# Side-chain replacements in an antibody Fv against a Hydrocarboniphaga protein

The target is a putative polyhydroxyalkanoic acid system protein from Hydrocarboniphaga, or possibly one domain of it.

Target sequence: MADIEVVRAHGRSVAEARQIVDGLIGKLAKEFDLKHAWDGDTLKFERSGLSGQMAITAQDVKISAKLGMLLKPMKGRIEKEILGMLDRKLA

Starting Fv: VH: QVQLKQSGPGLVQPSQSLSITCTVSGFSLTSHSVHWVRQSPGKGLEWLGVIRSDGKTNYNTPFTSRLSINKDNSKSQVFFKMNSLQSNDTAIYYCAREDPLGLMVMDYWGQGTLVTVSA VL: DILLTQSPVILSVSPGERVSFSCRASQSQILGSHWYQQRTNGSPRLLIKYADILADGIPSRFSGSGSGTDFTLSINSVESEDIADYYCQQGNTKLVTFGAGTKLELK

The two are predicted to dock like this:
């Protein structure tokens, strides 16, 4: 079970959605010290205590993450901020 | 009991080097990163850099050319060296442990080392 | 770069009063602000981490709140031992930034 699940329609091409996801992971990796890599149209990311993915389809961007014990108390805030950033980029 | 103990205060002539040893206890340098922060009346708290548990370092951009942080895991010691000191480098220098999550917050601090660079 | 603006510069309160410290960041940060106390001649002491998590050994009269760019440290009933300077901090893997501090003094 993922601790964080966010889904948003993007209304763009997959290539454009990939650029948006690249921007988002750039900020997340800088703040959370994440390693990340693309696997097809899915960006996978990880560090100790945090792992997940951002999957792009023709219609939406799906972000899921699993949190370790030390990050679980921050789940709601992390989810809200990711959603806010995604909504601003897709606006 | 987590402790970080720093070597004593220093009077430094302009253009000389500063060396401070931070000796830690109650945790391993292989499991926690150690940061260096200085404090001066003019600039307040200023982050200088970090040595990570794996030995990699990141330095604040203005200090990249003159700052060197090293450690000896077996002796539980972190070594801070800064070259080419000038009067505006007068400050209290601290070492501090990064919290267990490892996301740039410092949960235990050394006692500080006052460094005075003569004018 | 992240610029942190703390306000006010000085807070003067009576013992037992509630007090709040403000930290505004130039950029939004997901992990939030951290808060440190520094008494005269002392080292910084972590009070609050990740916006609202109380650090180990810190009295429950201290609390943190906020998100995005606006963060608050609160003491719900000030004690004489709380006389100190208070600093907020944010950062990422490239740069750690501190606010200029707010001095708490008793009337």
């Amino acid at each position: 079970m993922a601790d964080i699940e966010v889904v948003r329609a993007h209304g763009r091409s997959v290539a454009e959605a990939r650029q948006i996801v690249d921007g988002l992971i750039g900020k997340l990796a800088k703040e959370f010290d994440l390693k990340h890599a693309w696997d097809g149209d899915t960006l996978k990311f990880e560090r100790s205590g945090l792992s997940g993915q951002m999957a792009i389809t023709a219609q939406d961007v799906k972000i899921s993450a699993k949190l370790g014990m030390l990050l679980k108390p921050m789940k709601g805030r992390i989810e809200k901020e990711i959603l806010g950033m995604l909504d601003r980029k897709l606006a | 009991q987590v402790q970080l103990k720093q070597s004593g205060p220093g009077l430094v002539q302009p253009s000389q080097s500063l060396s401070i040893t931070c000796t830690v206890s109650g945790f391993s340098l292989t499991s926690h990163s150690v940061h260096w922060v200085r404090q001066s009346p003019g600039k307040g708290l200023e982050w200088l850099g970090v040595i990570r548990s794996d030995g990699k370092t990141n330095y604040n951009t203005p200090f990249t050319s003159r700052l060197s942080i090293n450690k000896d895991n077996s002796k539980s010691q972190v070594f801070f060296k800064m070259n080419s000191l000038q009067s505006n480098d007068t400050a209290i220098y601290y070492c501090a442990r990064e919290d267990p999550l490892g996301l740039m917050v410092m949960d235990y601090w050394g006692q500080g080392t006052l460094v005075t660079v003569s004018a | 770069d992240i610029l942190l603006t703390q306000s006010p510069v000085i807070l003067s309160v009576s013992p037992g009063e509630r007090v709040s410290f403000s930290c505004r960041a130039s950029q939004s940060q997901i992990l939030g602000s951290h808060w440190y106390q520094q008494r005269t001649n002392g080292s910084p002491r972590l009070l609050i981490k990740y916006a609202d998590i109380l650090a180990d050994g810190i009295p429950s009269r201290f609390s943190g709140s906020g998100s995005g760019t606006d963060f608050t440290l609160s003491i719900n009933s000030v004690e004489s031992e709380d006389i100190a300077d208070y600093y907020c901090q944010q950062g990422n893997t490239k740069l750690v930034t501190f606010g200029a501090g707010t001095k708490l003094e008793l009337k």

The site is largely helical. Hydrophobic Phe32, Met74 and Ile78, with loop residues Leu70 and Leu71, lie among charged Lys27, Lys30, Glu31, Asp33, Arg47, Arg77 and Glu81. Target residues carry no prefix, while H: and L: mark the antibody's heavy and light chains, each numbered sequentially. All structures and binding effects here are computed predictions, not measurements.

1. The first variant makes L:Gln29→Ile and L:Ile53→Gln in the starting Fv. L:Gln29 grazes Glu31, and L:Ile53 rests against Met74. The predicted effect on binding is favorable, and this becomes the current lead. Both new side chains touch the target only lightly, but L:Ile30 gains contact with Lys27, L:Ser67 meets Arg77, and L:Leu31 adds a backbone hydrogen bond to Arg77. The benefit may come from better seating of neighboring loops.

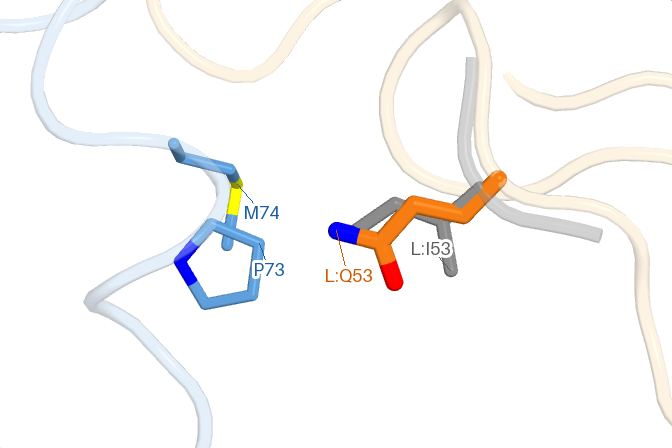
L:Ile53→Gln beside Pro73 and Met74, with the old side chain gray, the new one orange and target residues blue. In every panel, a dashed line is a polar contact in that particular model; a bond that most other predictions lack is treated as absent in the text.

2. Next come H:Leu101→Gly, H:Leu103→Trp and L:Asn92→Ser. H:Leu101 lies against Leu70 and Leu71 and makes a backbone hydrogen bond to Arg47; H:Leu103 contacts Phe32 and Arg47, and L:Asn92 contacts Lys30. Compared with the current lead, the variant shows a large loss of predicted affinity. No reliable pose emerges, but removing one leucine and enlarging the other plausibly spoils the hydrophobic fit.

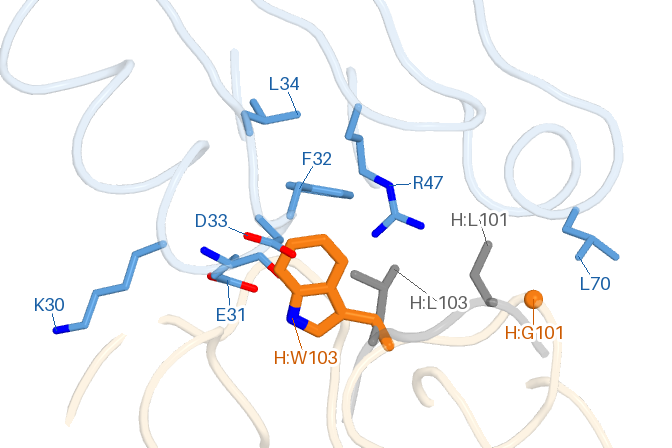
H:Leu103→Trp and H:Leu101→Gly laid onto the earlier pose, near Phe32, Asp33, Arg47 and Leu70.

3. This variant combines H:Glu98→Asp, L:Thr93→Ala and L:Val96→Ala. Only L:Thr93 has steady contacts, touching Asp33 and bonding backbone to backbone with Lys30. Swap these in and the Fv is expected to bind much like the current lead, which stays. L:Ala93 keeps both interactions, suggesting that the threonine hydroxyl is dispensable, although L:Lys94 loses contact with Lys30.

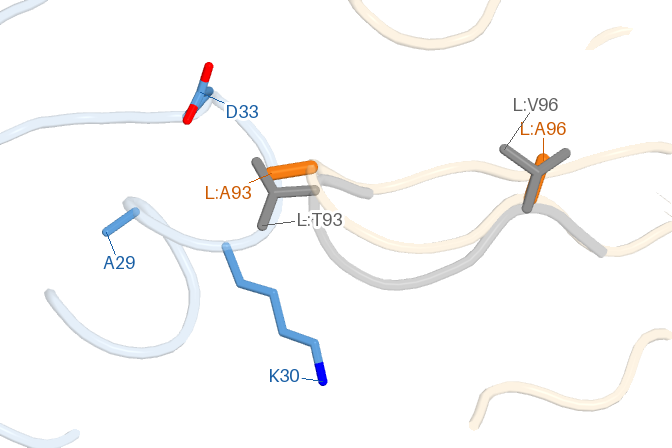
L:Thr93→Ala and L:Val96→Ala with Ala29, Lys30 and Asp33.

4. L:Gly32→Arg and L:Ala51→Val replace small residues that brush Arg77, while L:Asn92→Leu replaces a contact with Lys30. The prediction classes the set as strongly affinity-reducing. The Fv adopts a different pose, where L:Arg32 forms a salt bridge with Glu46 and touches Arg47 but sits near like-charged Lys35. L:Val51 grazes Ser48, and L:Leu92 has no steady partner. Extra bulk and positive charge beside Arg77 may disfavor the original pose.

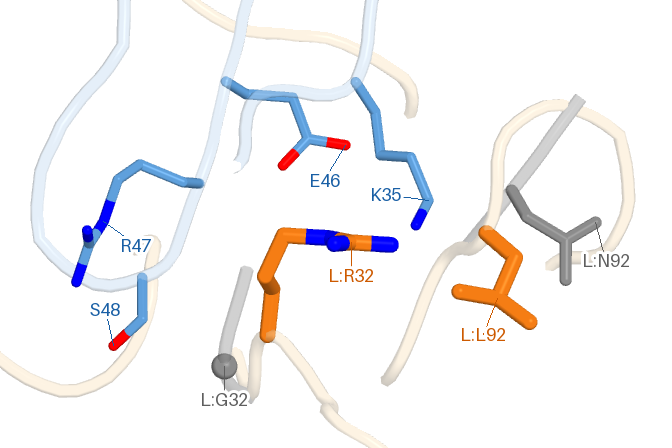
L:Gly32→Arg and L:Asn92→Leu near Lys35, Glu46, Arg47 and Ser48, with the old binder laid onto the new pose.

5. L:Leu31→Ile, L:Tyr50→Lys and L:Asp52→Gly all alter partners of Arg77. The leucine and tyrosine make backbone hydrogen bonds to it while touching Phe32 and Met74 respectively, and the aspartate forms a salt bridge. The computed effect on binding is very unfavorable, with no dependable pose. Adding a lysine while removing an acid probably makes this surface inhospitable to Arg77.

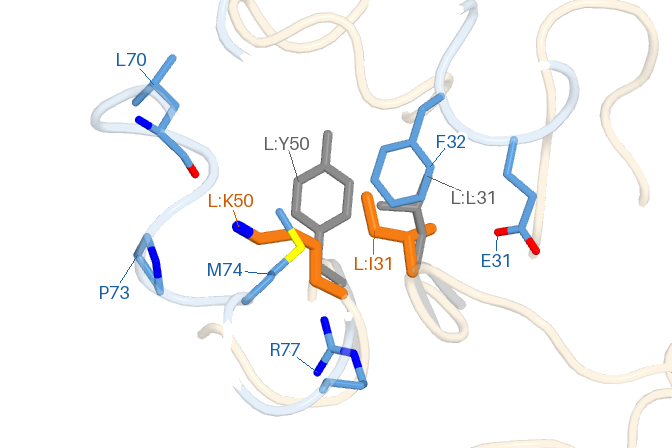
L:Leu31→Ile and L:Tyr50→Lys laid onto the earlier pose, near Glu31, Phe32, Met74 and Arg77.

6. L:Tyr50→Met and L:Asp52→Ile revisit the contacts with Met74 and Arg77, joined by L:Thr93→Arg beside Lys30 and Asp33. Relative to the current lead, modeled affinity falls. L:Met50 preserves the tyrosine's contacts, and L:Arg93 trades the Lys30 bond for a salt bridge with Asp33. Arg77, however, loses its salt bridge and its backbone hydrogen bonds with L:Ile30 and L:Leu31, which likely outweighs that gain.

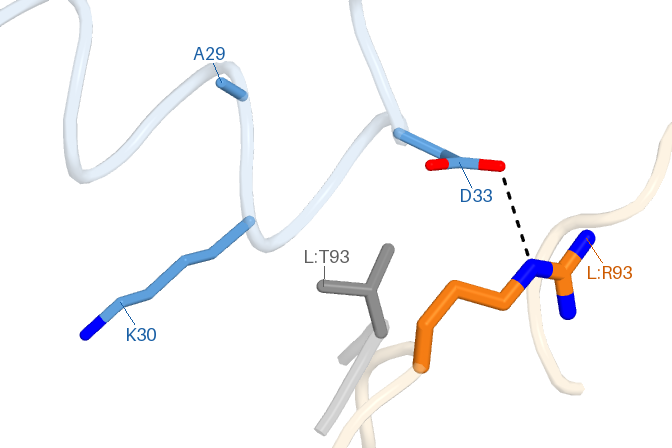
L:Thr93→Arg with Ala29, Lys30 and Asp33.

7. H:Gly102→Ser is paired with L:Ser28→Tyr. The glycine skims Arg47, while L:Ser28 hydrogen-bonds to Glu81 and, through its backbone, to Lys27. With these in place, the Fv is predicted to be a much weaker binder. Its pose is uncertain; tyrosine may crowd the site, or the heavy-chain loop may need glycine's flexibility.

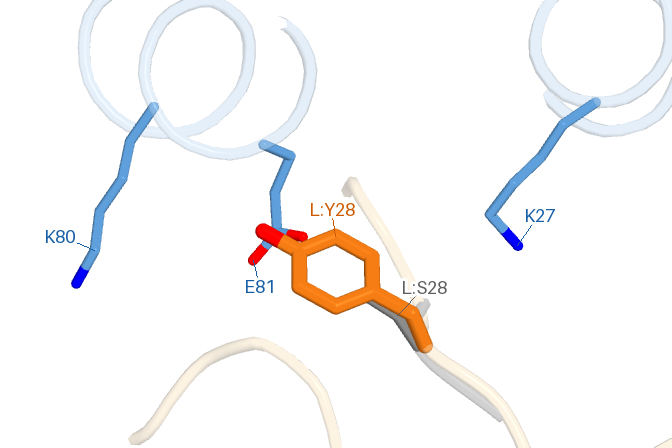
L:Ser28→Tyr laid onto the earlier pose, near Lys27, Lys80 and Glu81.

8. H:Met104→Gly removes a side chain with no steady target contact, and L:Thr93→Ala trims the residue touching Lys30 and Asp33. The pair is classed as affinity-enhancing in the prediction and is carried forward. L:Ala93 now lets go of the target, but L:Asn92 hydrogen-bonds to the backbones of Lys30 and Glu31, and L:Lys94 forms a salt bridge with Asp33; both stop packing against Lys30. The smaller residues may let the loops resettle.

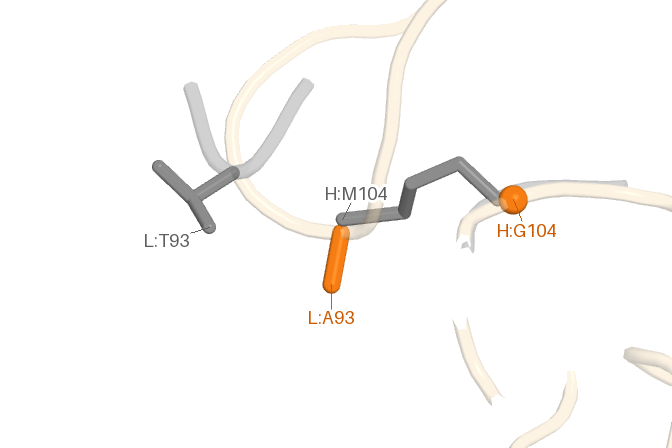
L:Thr93→Ala and H:Met104→Gly, with the old binder laid onto the new pose and no target residue near enough to draw.

9. H:Arg52→His, H:Pro100→Glu and L:Tyr50→Asp replace, respectively, a salt bridge partner of Asp33, a light contact with Leu70 and the residue meeting Met74 and Arg77. Their expected effect on binding is strongly unfavorable. The Fv cannot be placed with confidence, though putting carboxylates beside hydrophobic Leu70 and Met74 is a plausible cost.

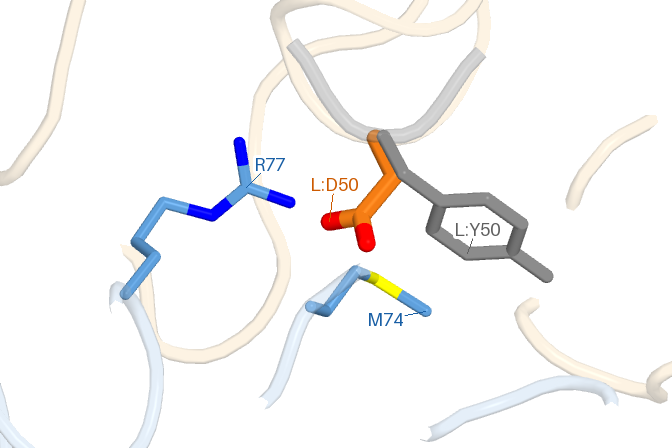
L:Tyr50→Asp laid onto the earlier pose, near Met74 and Arg77.

10. The replacements here are L:Ser28→Ile, L:Leu31→Val and L:Asp52→Tyr. The serine bonds to Lys27 and Glu81, the leucine meets Glu31, Phe32 and Met74, and the aspartate pairs with Arg77. Against the current lead, the variant loses predicted affinity. L:Val31 keeps the hydrophobic contacts, its backbone bond switching from Glu31 to Arg77, and L:Tyr52 leans on Arg77. Glu81 loses its bonds with L:28 and L:Gly68, and Arg77 its salt bridge and L:Ile30 bond. Packing apparently compensates poorly for these polar interactions.

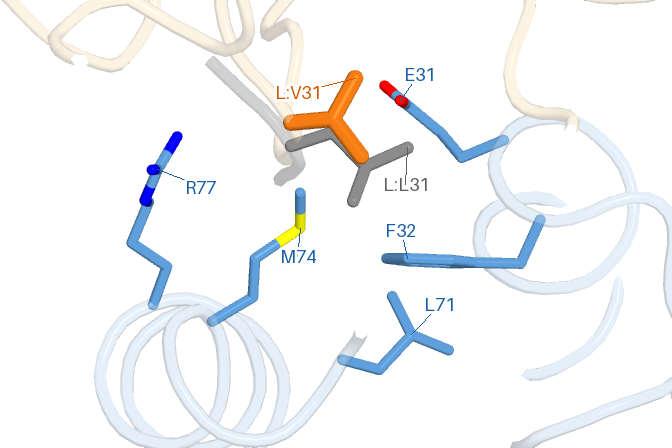
L:Leu31→Val with Glu31, Phe32, Leu71, Met74 and Arg77.

11. H:Arg52→Met changes the arginine paired with Asp33, and L:Ala51→Ser changes a faint contact with Arg77. Make both and the Fv ends up a weaker binder in the model. H:Met52 finds no steady partner, L:Ser51 still just brushes Arg77, and the bond between L:Gly68 and Glu81 disappears. The lost salt bridge is a likely contributor, though it is not tested alone.

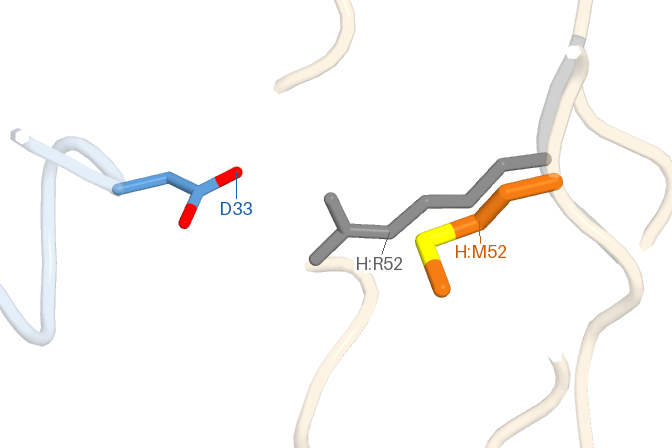
H:Arg52→Met with Asp33.

12. H:Leu101→Ala shortens the residue at Arg47, Leu70 and Leu71. It comes with L:Ser28→Arg at Lys27 and Glu81, and L:Tyr50→Asn at Met74 and Arg77. The computed classification is sharply affinity-reducing, without a trustworthy pose. Reduced hydrophobic coverage may be responsible, as may a bulky positive group near Lys27.

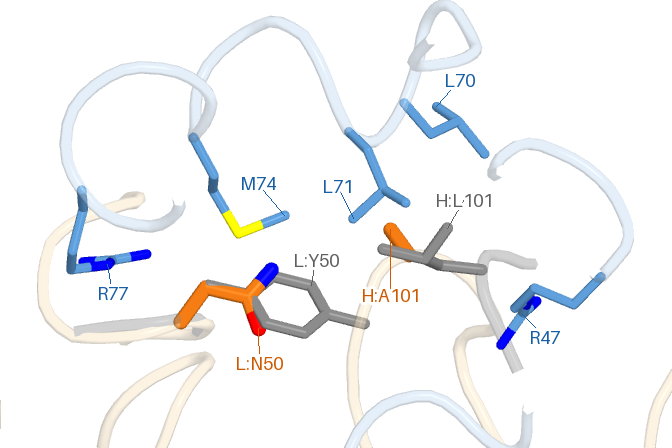
H:Leu101→Ala and L:Tyr50→Asn laid onto the earlier pose, near Arg47, Leu70, Leu71, Met74 and Arg77.

13. H:Leu101→Glu and L:Leu31→His replace leucines that together cover Leu70, Leu71, Phe32 and Met74, while L:Ala51→Glu replaces the alanine grazing Arg77. The predicted effect on binding is heavily unfavorable. No convincing pose results; burying polar groups against this hydrophobic patch probably costs more than an acid near Arg77 could repay.

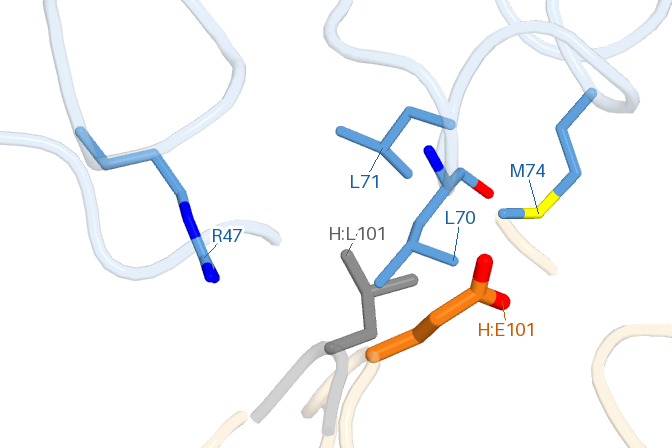
H:Leu101→Glu laid onto the earlier pose, near Arg47, Leu70, Leu71 and Met74.

14. H:Gly102→Asp and L:Gln53→Leu alter glancing contacts, the first with Arg47 and the second with Pro73 and Met74. Beside the current lead, the variant shows a steep drop in expected affinity, and its pose is unresolved. Such light contacts do not explain this. Both variants replacing H:Gly102 fare badly, hinting at a backbone requirement, but neither isolates it.

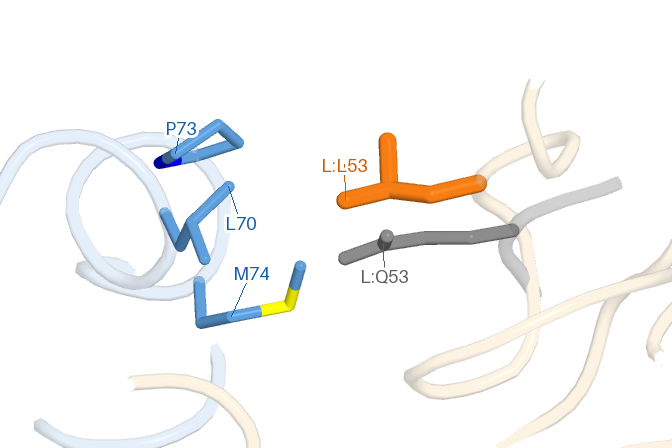
L:Gln53→Leu with Leu70, Pro73 and Met74.

15. H:Glu98→Asp, L:Leu95→Ser and L:Val96→Ala shorten residues with no steady target contact. The set is predicted to be affinity-enhancing and is kept. The new residues also lack steady contacts, but L:Leu31 and L:Asn92 now rest against Glu31, and L:Ala93 against Asp33. L:Leu31 leaves Met74, and L:Asn92 gives up its hydrogen bonds. This exchange does not clearly explain the gain, which is probably indirect.

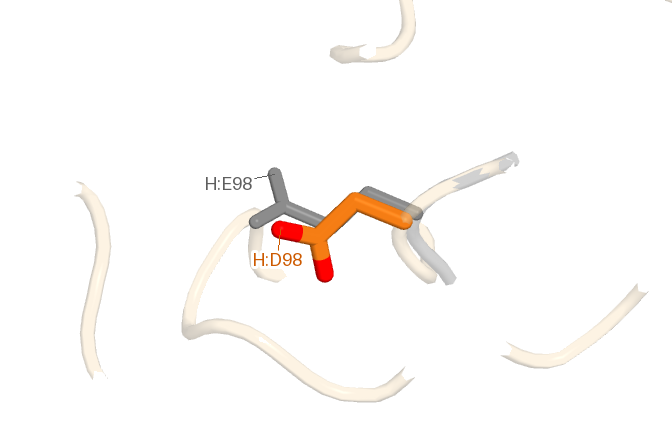
H:Glu98→Asp, with no target residue near enough to draw.

Variant 15 is the best design overall, with a confidently modeled interface and far better predicted binding than the start. It carries H:Glu98→Asp, H:Met104→Gly, L:Gln29→Ile, L:Ile53→Gln, L:Thr93→Ala, L:Leu95→Ser and L:Val96→Ala.

Final Fv: VH: QVQLKQSGPGLVQPSQSLSITCTVSGFSLTSHSVHWVRQSPGKGLEWLGVIRSDGKTNYNTPFTSRLSINKDNSKSQVFFKMNSLQSNDTAIYYCARDDPLGLGVMDYWGQGTLVTVSA VL: DILLTQSPVILSVSPGERVSFSCRASQSIILGSHWYQQRTNGSPRLLIKYADQLADGIPSRFSGSGSGTDFTLSINSVESEDIADYYCQQGNAKSATFGAGTKLELK

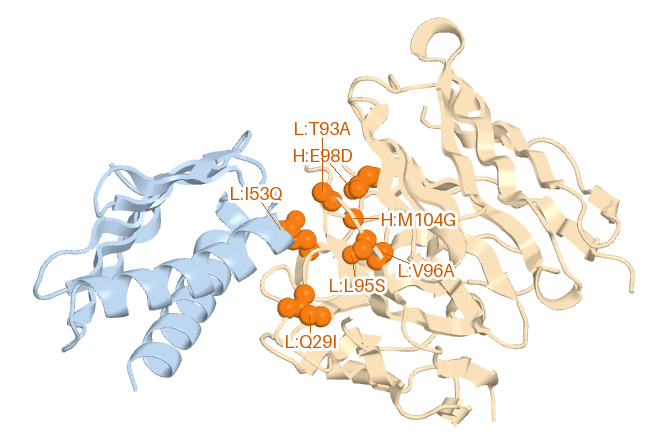
The final complex, with the target pale blue, the binder pale orange and side chains that differ from the start as orange spheres.

For this target, the predictions favor aliphatic side chains over the hydrophobic patch: H:Leu101 on Leu70 and Leu71, H:Leu103 and L:Leu31 on Phe32, and L:Ile30 on Phe32 and Ile78. L:Tyr50 supplies a large side chain against Met74. Around these, they favor backbone hydrogen bonds to Lys27, Glu31, Arg47, Arg77 and Glu81, with small, polar L:Ser28 also bonding to Glu81. Keeping the charges of H:Arg52 and L:Asp52 appears preferable, although their salt bridges are not among the final model's steady contacts.

The predicted gains come from replacements at or behind the edge of the interface, mostly to smaller residues in CDR-H3 and CDR-L3. Because every variant combines replacements, preferences at single positions remain inferences. With that caution, the predictions argue against shrinking the central hydrophobic residues or making them polar, adding bulk or positive charge beside Arg77, enlarging L:Ser28 and replacing H:Gly102.